Biochemist: The target is a DUF3368 domain-containing protein from Cyanobacteriota.

Its sequence: MIVVSDTSPLGSLALVDHVGLLQKIYSTVIIPEIVADELAAAQETRIQQLLTLEWIQVQPLSNITVAETLQQARRLDPGEAHAIVLAIQIKADELLIDERLGRREAKRYGLPVVGLLGVLLIAKQRTLIPKVQPIMDALVNQAGFRVSPQLYQRVLALSQEA

The starting minibinder: DNSFYGPGGFFSKEDRELLKDVFSRMAKSALEETKSEKAKERLRSLKEEGKEKFKNGEDEEAFQVFKEFLKFARKVEEEEAQQ

Co-folded model of the target and the binder:
């Protein structure tokens, strides 16, 4: 399974000390160079340290200009545009991307998108975590992750924790 | 010697295939979402022009058509969102 990730999902999981779930689910996560640069520039040491993980692999785009053109034309964040184009380049099976605009754009291009809450549901289903709720609460409280009350309750119902 | 330094701006085979794939996905999405038949005809024309440039090995020209496609598609999307 080939998975490409944007910056935000990795940073958020690092802030709650659960980035290891991605290794258990996907084995390897691939990021474009600009996402690696964004992680390296983060103030938080736990985010910077993601680059020491051998299972987070940096892969260059064959042509950055294609990604930059898409970024400008679709008003995407740089990490999002580069992750989308890299996912196309390497024929990724999933794209881990959490921002609304980036997710919408990726879906338009036929890319299978997964978000952070989807990762938690997969982890629960695979018995990698006993409960989704404590990690979702940590994401909200410690990583600034936003989830509506309706989505919060939907996730708990899907994970059978309501 | 220009041949020694390689041609500036040339696309590798991998670059060409990437651009073709990105363009194809963008065109499919834009044609499915666009309502105006006049706008669709322009999008199809640009898509076909891009395909012809790729076929002829005119990769940099194909990239310029791609940029024109994106600009027009965004304009149409914005106009139709206001209706």
């Amino acid at each position: 399974m080939i998975v490409v990730s944007d910056t935000s999902p990795l940073g958020s999981l690092a802030l709650v000390d659960h980035v290891g779930l991605l290794q258990k689910i996907y084995s390897t996560v691939i990021i474009p160079e600009i996402v690696a640069d964004e992680l390296a520039a983060a103030q938080e040491t736990r985010i910077q340290q993601l680059l020491t993980l051998e299972w987070i692999q940096v892969q260059p785009l064959s042509n950055i200009t294609v990604a930059e053109t898409l970024q400008q034309a679709r008003r995407l964040d740089p990490g999002e545009a580069h992750a989308i184009v890299l996912a196309i380049q390497i024929k990724a099976d999933e794209l881990l991307i959490d921002e609304r605009l980036g997710r919408r754009e990726a879906k338009r291009y036929g890319l299978p998108v997964v978000g952070l809450l989807g990762v938690l549901l997969i982890a629960k289903q695979r018995t990698l975590i006993p409960k989704v709720q404590p990690i979702m609460d940590a994401l909200v409280n410690q990583a600034g992750f936003r989830v509506s009350p309706q989505l919060y309750q939907r996730v708990l119902a899907l994970s059978q924790e309501a | 010697d220009n041949s020694f330094y390689g041609p500036g701006g040339f696309f590798s085979k991998e670059d060409r295939e990437l651009l073709k794939d990105v363009f194809s996905r963008m065109a499919k999405s834009a044609l499915e979402e666009t309502k105006s038949e006049k706008a669709k005809e322009r999008l199809r024309s640009l898509k076909e022009e891009g395909k012809e440039k790729f076929k002829n090995g005119e990769d940099e020209e194909a990239f310029q058509v791609f940029k024109e496609f994106l600009k027009f598609a965004r304009k149409v999307e914005e106009e139709e969102a206001q209706q």

Structural biologist: Every structure and effect discussed here is a computed prediction, not a measurement.

Biochemist: The first mutant has tyrosine in place of Leu18 and glutamine in place of Met26. The leucine rests on target Val85 and Gln89, the methionine on target Leu70, Arg74 and Tyr109. What happens?

Structural biologist: It is predicted to bind far worse. The binder adopts another pose, with Tyr18 hydrogen-bonding to target Asp98 and Gln26 to the backbone of target Leu121 and Ile122. Making both positions more polar may disfavor the original, largely hydrophobic site.

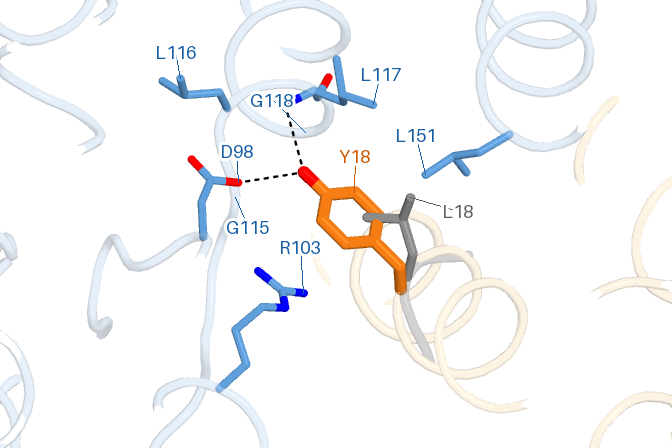
Tyrosine (orange) in place of Leu18 (gray), with the old binder overlaid on the new pose near target Asp98, Arg103 and Leu117 (blue). Throughout, dashed lines are the polar contacts of just the one model drawn; the description keeps to bonds found in a majority of the models.

Biochemist: What about arginine in place of that same Met26, with tryptophan in place of binder Leu70, which touches target Thr69 and Ala73?

Structural biologist: The modelled interface deteriorates sharply, and the binder cannot be placed reliably. Repulsion from target Arg74 or crowding by tryptophan could be responsible.

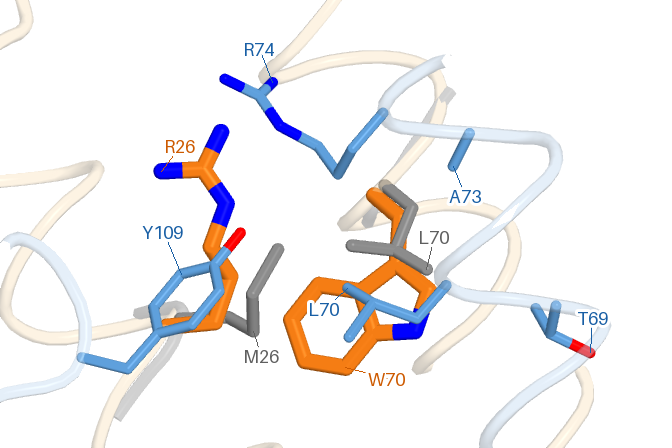
Arginine in place of Met26 and tryptophan in place of Leu70, overlaid on the parent's pose near target Thr69, Ala73, Arg74 and Tyr109.

Biochemist: Binder Asp15 hydrogen-bonds to target Ser62 and Asn63, while binder Ser29 meets target Arg108. Suppose glutamate replaces Asp15 and glutamine replaces Ser29?

Structural biologist: That is predicted to weaken binding. Gln29 keeps its contact, but Glu15 lies against Asn63 without either hydrogen bond, perhaps being too long for this target loop.

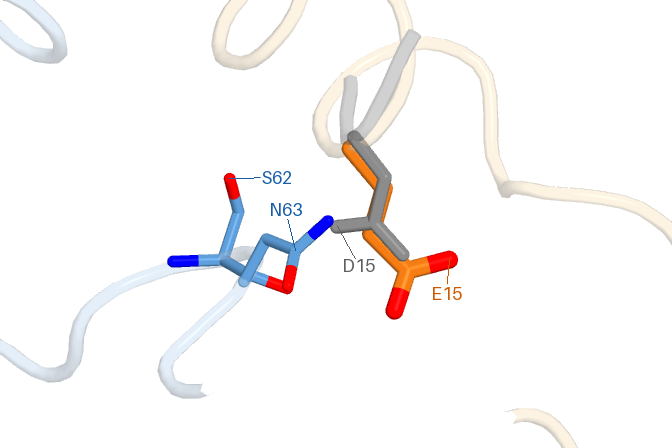
Glutamate in place of Asp15, beside target Ser62 and Asn63.

Biochemist: Next come isoleucine in place of Arg25, aspartate in place of Ser29 and tyrosine in place of Phe66. Arg25 lies across target Ile88 and Tyr109, hydrogen-bonding to the latter's backbone; the others touch target Arg108 and Thr69, respectively.

Structural biologist: This is expected to be a much weaker binder, with no dependable pose. Losing the arginine's hydrogen bond may matter, though the changes cannot be separated.

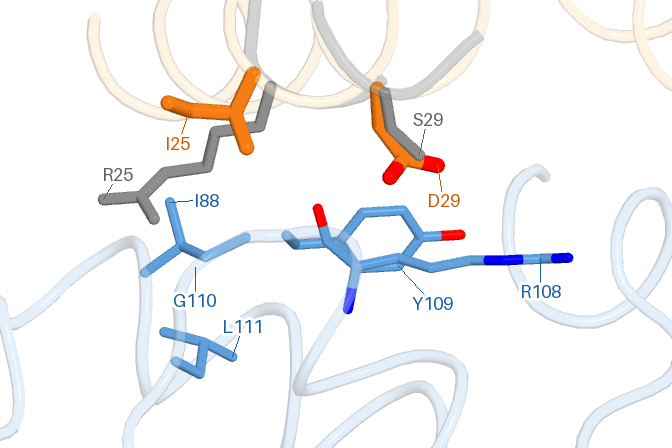
Isoleucine in place of Arg25 and aspartate in place of Ser29, overlaid on the parent's pose near target Ile88, Arg108 and Tyr109.

Biochemist: And asparagine in place of Asp15, at that target loop, with leucine in place of binder Ala73, which has no consistent contact?

Structural biologist: The pair is predicted to be beneficial, and this mutant becomes the parent. Asn15 keeps the hydrogen bond to target Ser62, plausibly because it matches aspartate's length, and Leu73 grazes target Arg74. Neither contact clearly explains the gain.

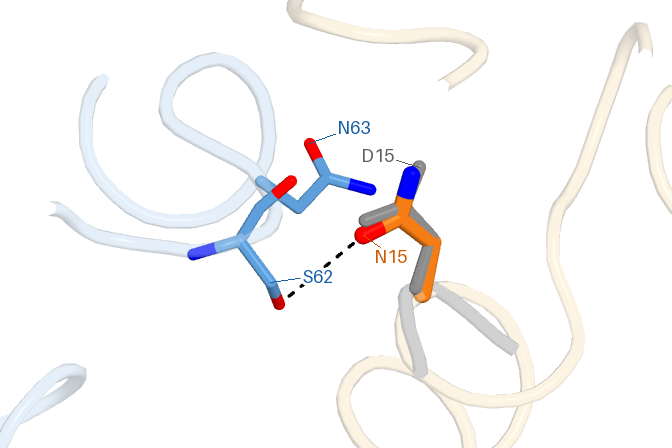
Asparagine in place of Asp15, beside target Ser62 and Asn63.

Biochemist: Binder Val22 sits against target Val66, Leu70 and Ile88, while binder Asn2 has no regular partner. How does leucine in place of Val22 fare, with lysine in place of Asn2?

Structural biologist: The modelled interface improves, so both changes join the parent. The contacts don't show why: Lys2 stays free, and Leu22 only brushes target Val66 and Ile88.

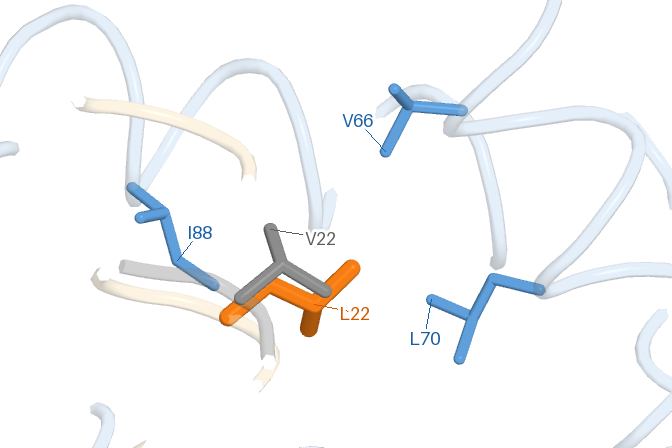
Leucine in place of Val22, near target Val66, Leu70 and Ile88.

Biochemist: Take leucine in place of Phe4, which skims target Ser62 and Asn63, and aspartate in place of Glu77, which forms a salt bridge with target Arg74.

Structural biologist: Together they are predicted to be deleterious. Asp77 keeps the bridge, while Leu4 loses its hold on the loop. That lost contact or the acid's shorter reach might matter in this parent.

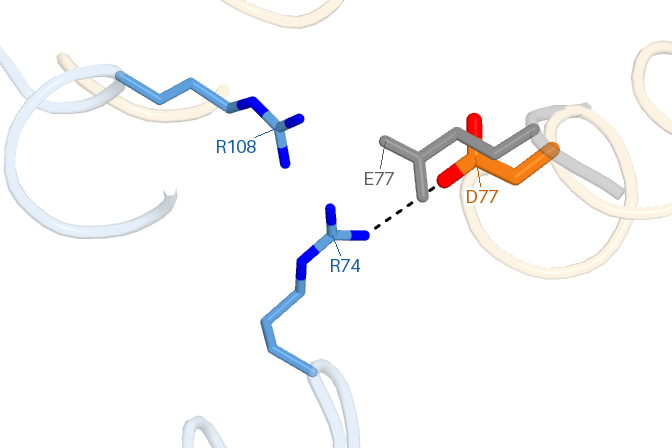
Aspartate in place of Glu77, near target Arg74 and Arg108.

Biochemist: What if those two changes come with glycine in place of Ser29, the neighbor of target Arg108?

Structural biologist: This mutant is also predicted to bind worse than the parent. Asp77 pairs with target Arg74 and Arg108, but Gly29 hardly reaches Arg108 and Leu4 remains disengaged. The added salt bridge apparently cannot compensate.

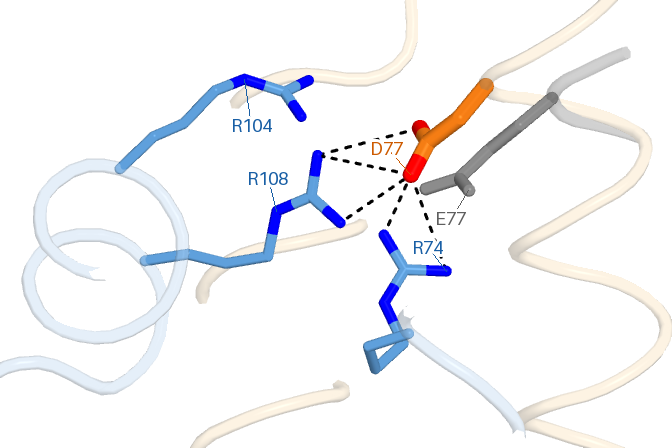
Aspartate in place of Glu77, near target Arg74, Arg104 and Arg108.

Biochemist: Now put glycine in place of both Met26 and Ser29, and glutamine in place of binder Arg74. Met26 contacts target Leu70, Arg74 and Tyr109, Ser29 target Arg108, and the binder's arginine target Arg75.

Structural biologist: These are predicted to strengthen binding, and all pass into the parent. Gln74 hydrogen-bonds to target Arg74, and an encounter between positive charges disappears. The glycines make little contact but may allow a closer fit: binder Leu22 now reaches target Tyr109, and binder Leu70 reaches target Thr69 and Leu70. No single change can take the credit.

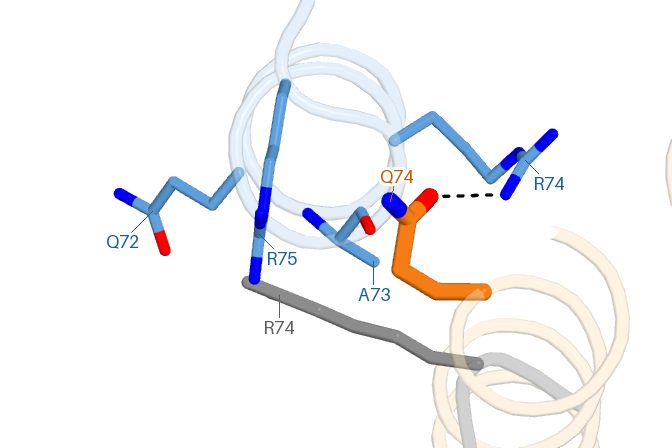
Glutamine in place of binder Arg74, beside target Ala73, Arg74 and Arg75.

Biochemist: Consider isoleucine in place of Arg25, methionine in place of Gln74 and glutamine in place of Glu78. The old residues bond to the target's Tyr109 backbone, Arg74 and Arg75, respectively.

Structural biologist: The modelled interface deteriorates greatly. Ile25 and Met74 still touch the target but lose their hydrogen bonds, and Gln78 cannot keep the salt bridge. Simple packing seems a poor substitute for these polar links.

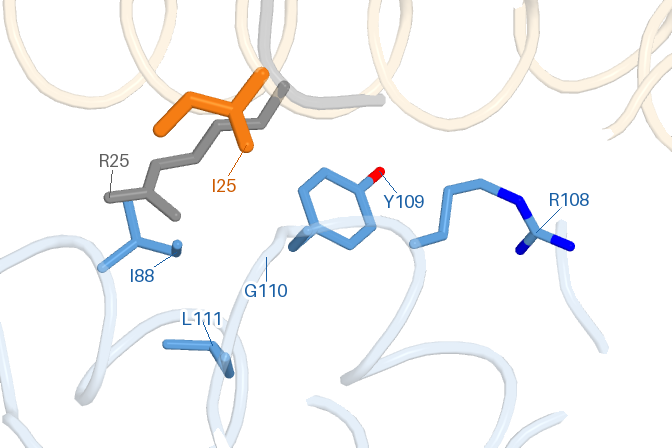
Isoleucine in place of Arg25, near target Ile88 and Tyr109.

Biochemist: How about glutamate in place of both Phe63 and Gln74, with proline in place of Phe66? Phe63 covers target Thr65 and Thr69, Gln74 bonds to target Arg74, and Phe66 grazes target Tyr109.

Structural biologist: A far weaker binder is expected. Positions 63 and 66 lose contact, and proline probably disrupts their helix. Glu74 gains a salt bridge to target Arg75, but binder Glu78 loses its own.

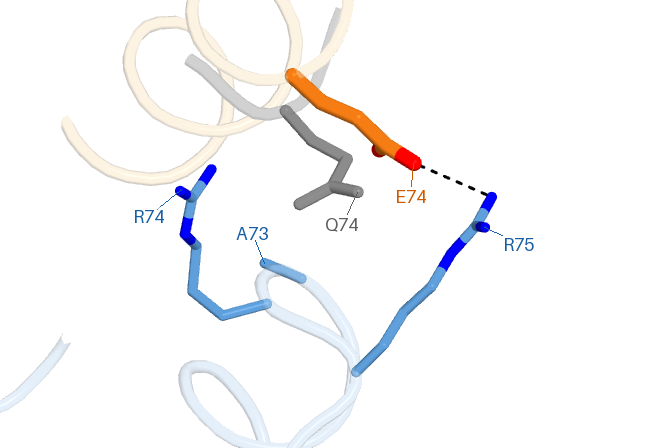
Glutamate in place of Gln74, beside target Ala73, Arg74 and Arg75.

Biochemist: In this parent, Phe4 rests on target Asn63, and Glu77 pairs with target Arg74, Arg104 and Arg108. What do leucine in place of Phe4 and aspartate in place of Glu77 do here?

Structural biologist: This time they are predicted to be neutral, and the parent stays. All those contacts survive. Perhaps the altered fit accommodates shorter side chains, so the same changes cost less in this background.

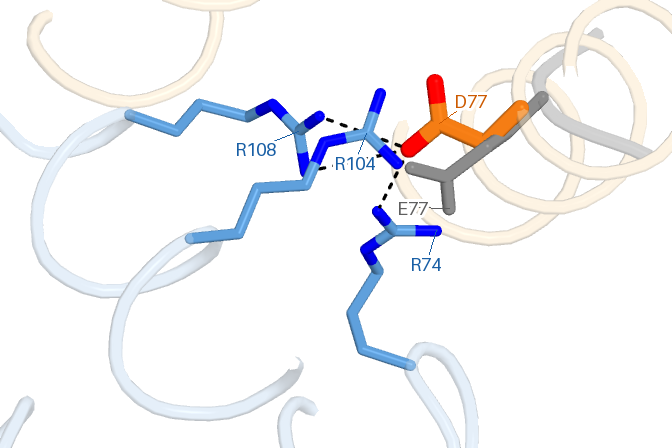
Aspartate in place of Glu77, among target Arg74, Arg104 and Arg108.

Biochemist: And leucine in place of Phe4 with proline in place of Ser3, which lightly contacts target Ser62 and Asn63?

Structural biologist: Predicted binding is essentially unchanged, so neither is kept. Both residues shift toward target Ile64, where Leu4 makes a backbone-to-backbone hydrogen bond, apparently an even trade.

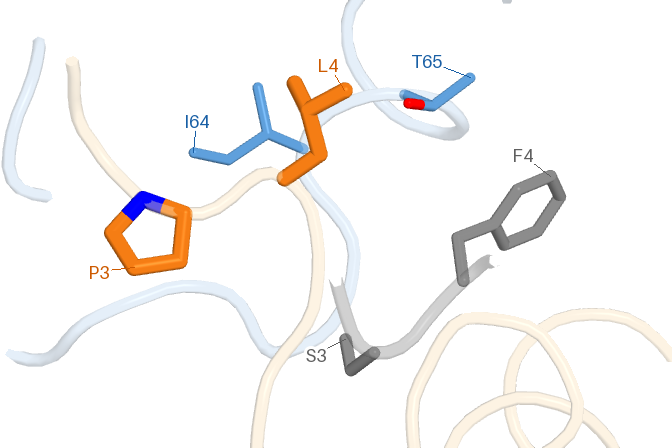
Leucine in place of Phe4 and proline in place of Ser3, with the old binder overlaid on the new pose near target Ile64 and Thr65.

Biochemist: Suppose leucine replaces that Ser3, and tyrosine replaces binder Leu70, which nestles among target Thr69, Leu70, Ala73 and Arg74?

Structural biologist: That is predicted to be strongly deleterious. Leu3 has no lasting contact. Tyr70 hydrogen-bonds to target Tyr109 but leaves target Thr69 and Leu70, and binder Gln74 loses its hydrogen bond. As with tryptophan, the ring may be too bulky.

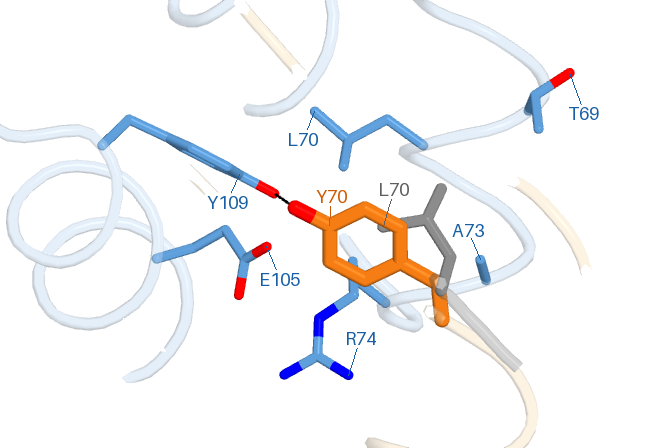
Tyrosine in place of binder Leu70, near target Thr69, Leu70, Ala73, Arg74 and Tyr109.

Biochemist: What of serine in place of Asp21, which leans on target Ile88, and leucine in place of Val65, which has no stable target contact?

Structural biologist: The mutant is predicted to bind about as well, and the parent is retained. Ser21 scarcely reaches Ile88, but binder Leu22 settles against it, possibly compensating.

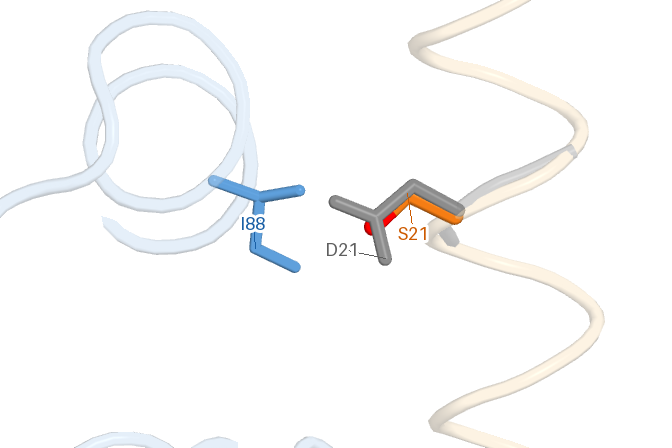
Serine in place of Asp21, beside target Ile88.

Biochemist: Which design comes out best overall?

Structural biologist: The current parent, carrying Lys2, Asn15, Leu22, Gly26, Gly29, Leu73 and Gln74. It is predicted to bind far better than the start, with a confidently modelled interface.

Its sequence: DKSFYGPGGFFSKENRELLKDLFSRGAKGALEETKSEKAKERLRSLKEEGKEKFKNGEDEEAFQVFKEFLKFLQKVEEEEAQQ

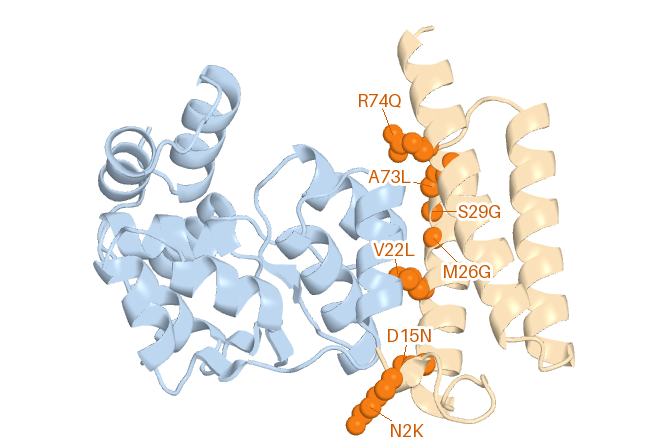
The whole final complex, with the target pale blue, the binder pale orange and side chains that differ from the start as orange spheres.

Biochemist: So what does this target want from a binder?

Structural biologist: The predictions favor a hydrophobic center: binder Leu18 against target Val85 and Ile88, Leu22 against target Tyr109, Phe63 over target Thr65 and Thr69, and Leu70 beside target Ala73. Glycines at binder positions 26 and 29 fit, at least alongside Gln74.

Around that center, they favor hydrogen bonds from a short polar residue at binder position 15 to target Ser62, from Arg25 to the target's Tyr109 backbone, and from Gln74 to target Arg74. Acids at binder positions 33, 77 and 78 complement the target's Arg74, Arg75, Arg104 and Arg108.

They argue against large aromatics at binder position 70, proline within the contacting helix, positive charge facing the arginines, and trading polar links for hydrophobic contacts. Because every mutant combines changes, these preferences at individual positions remain inferences.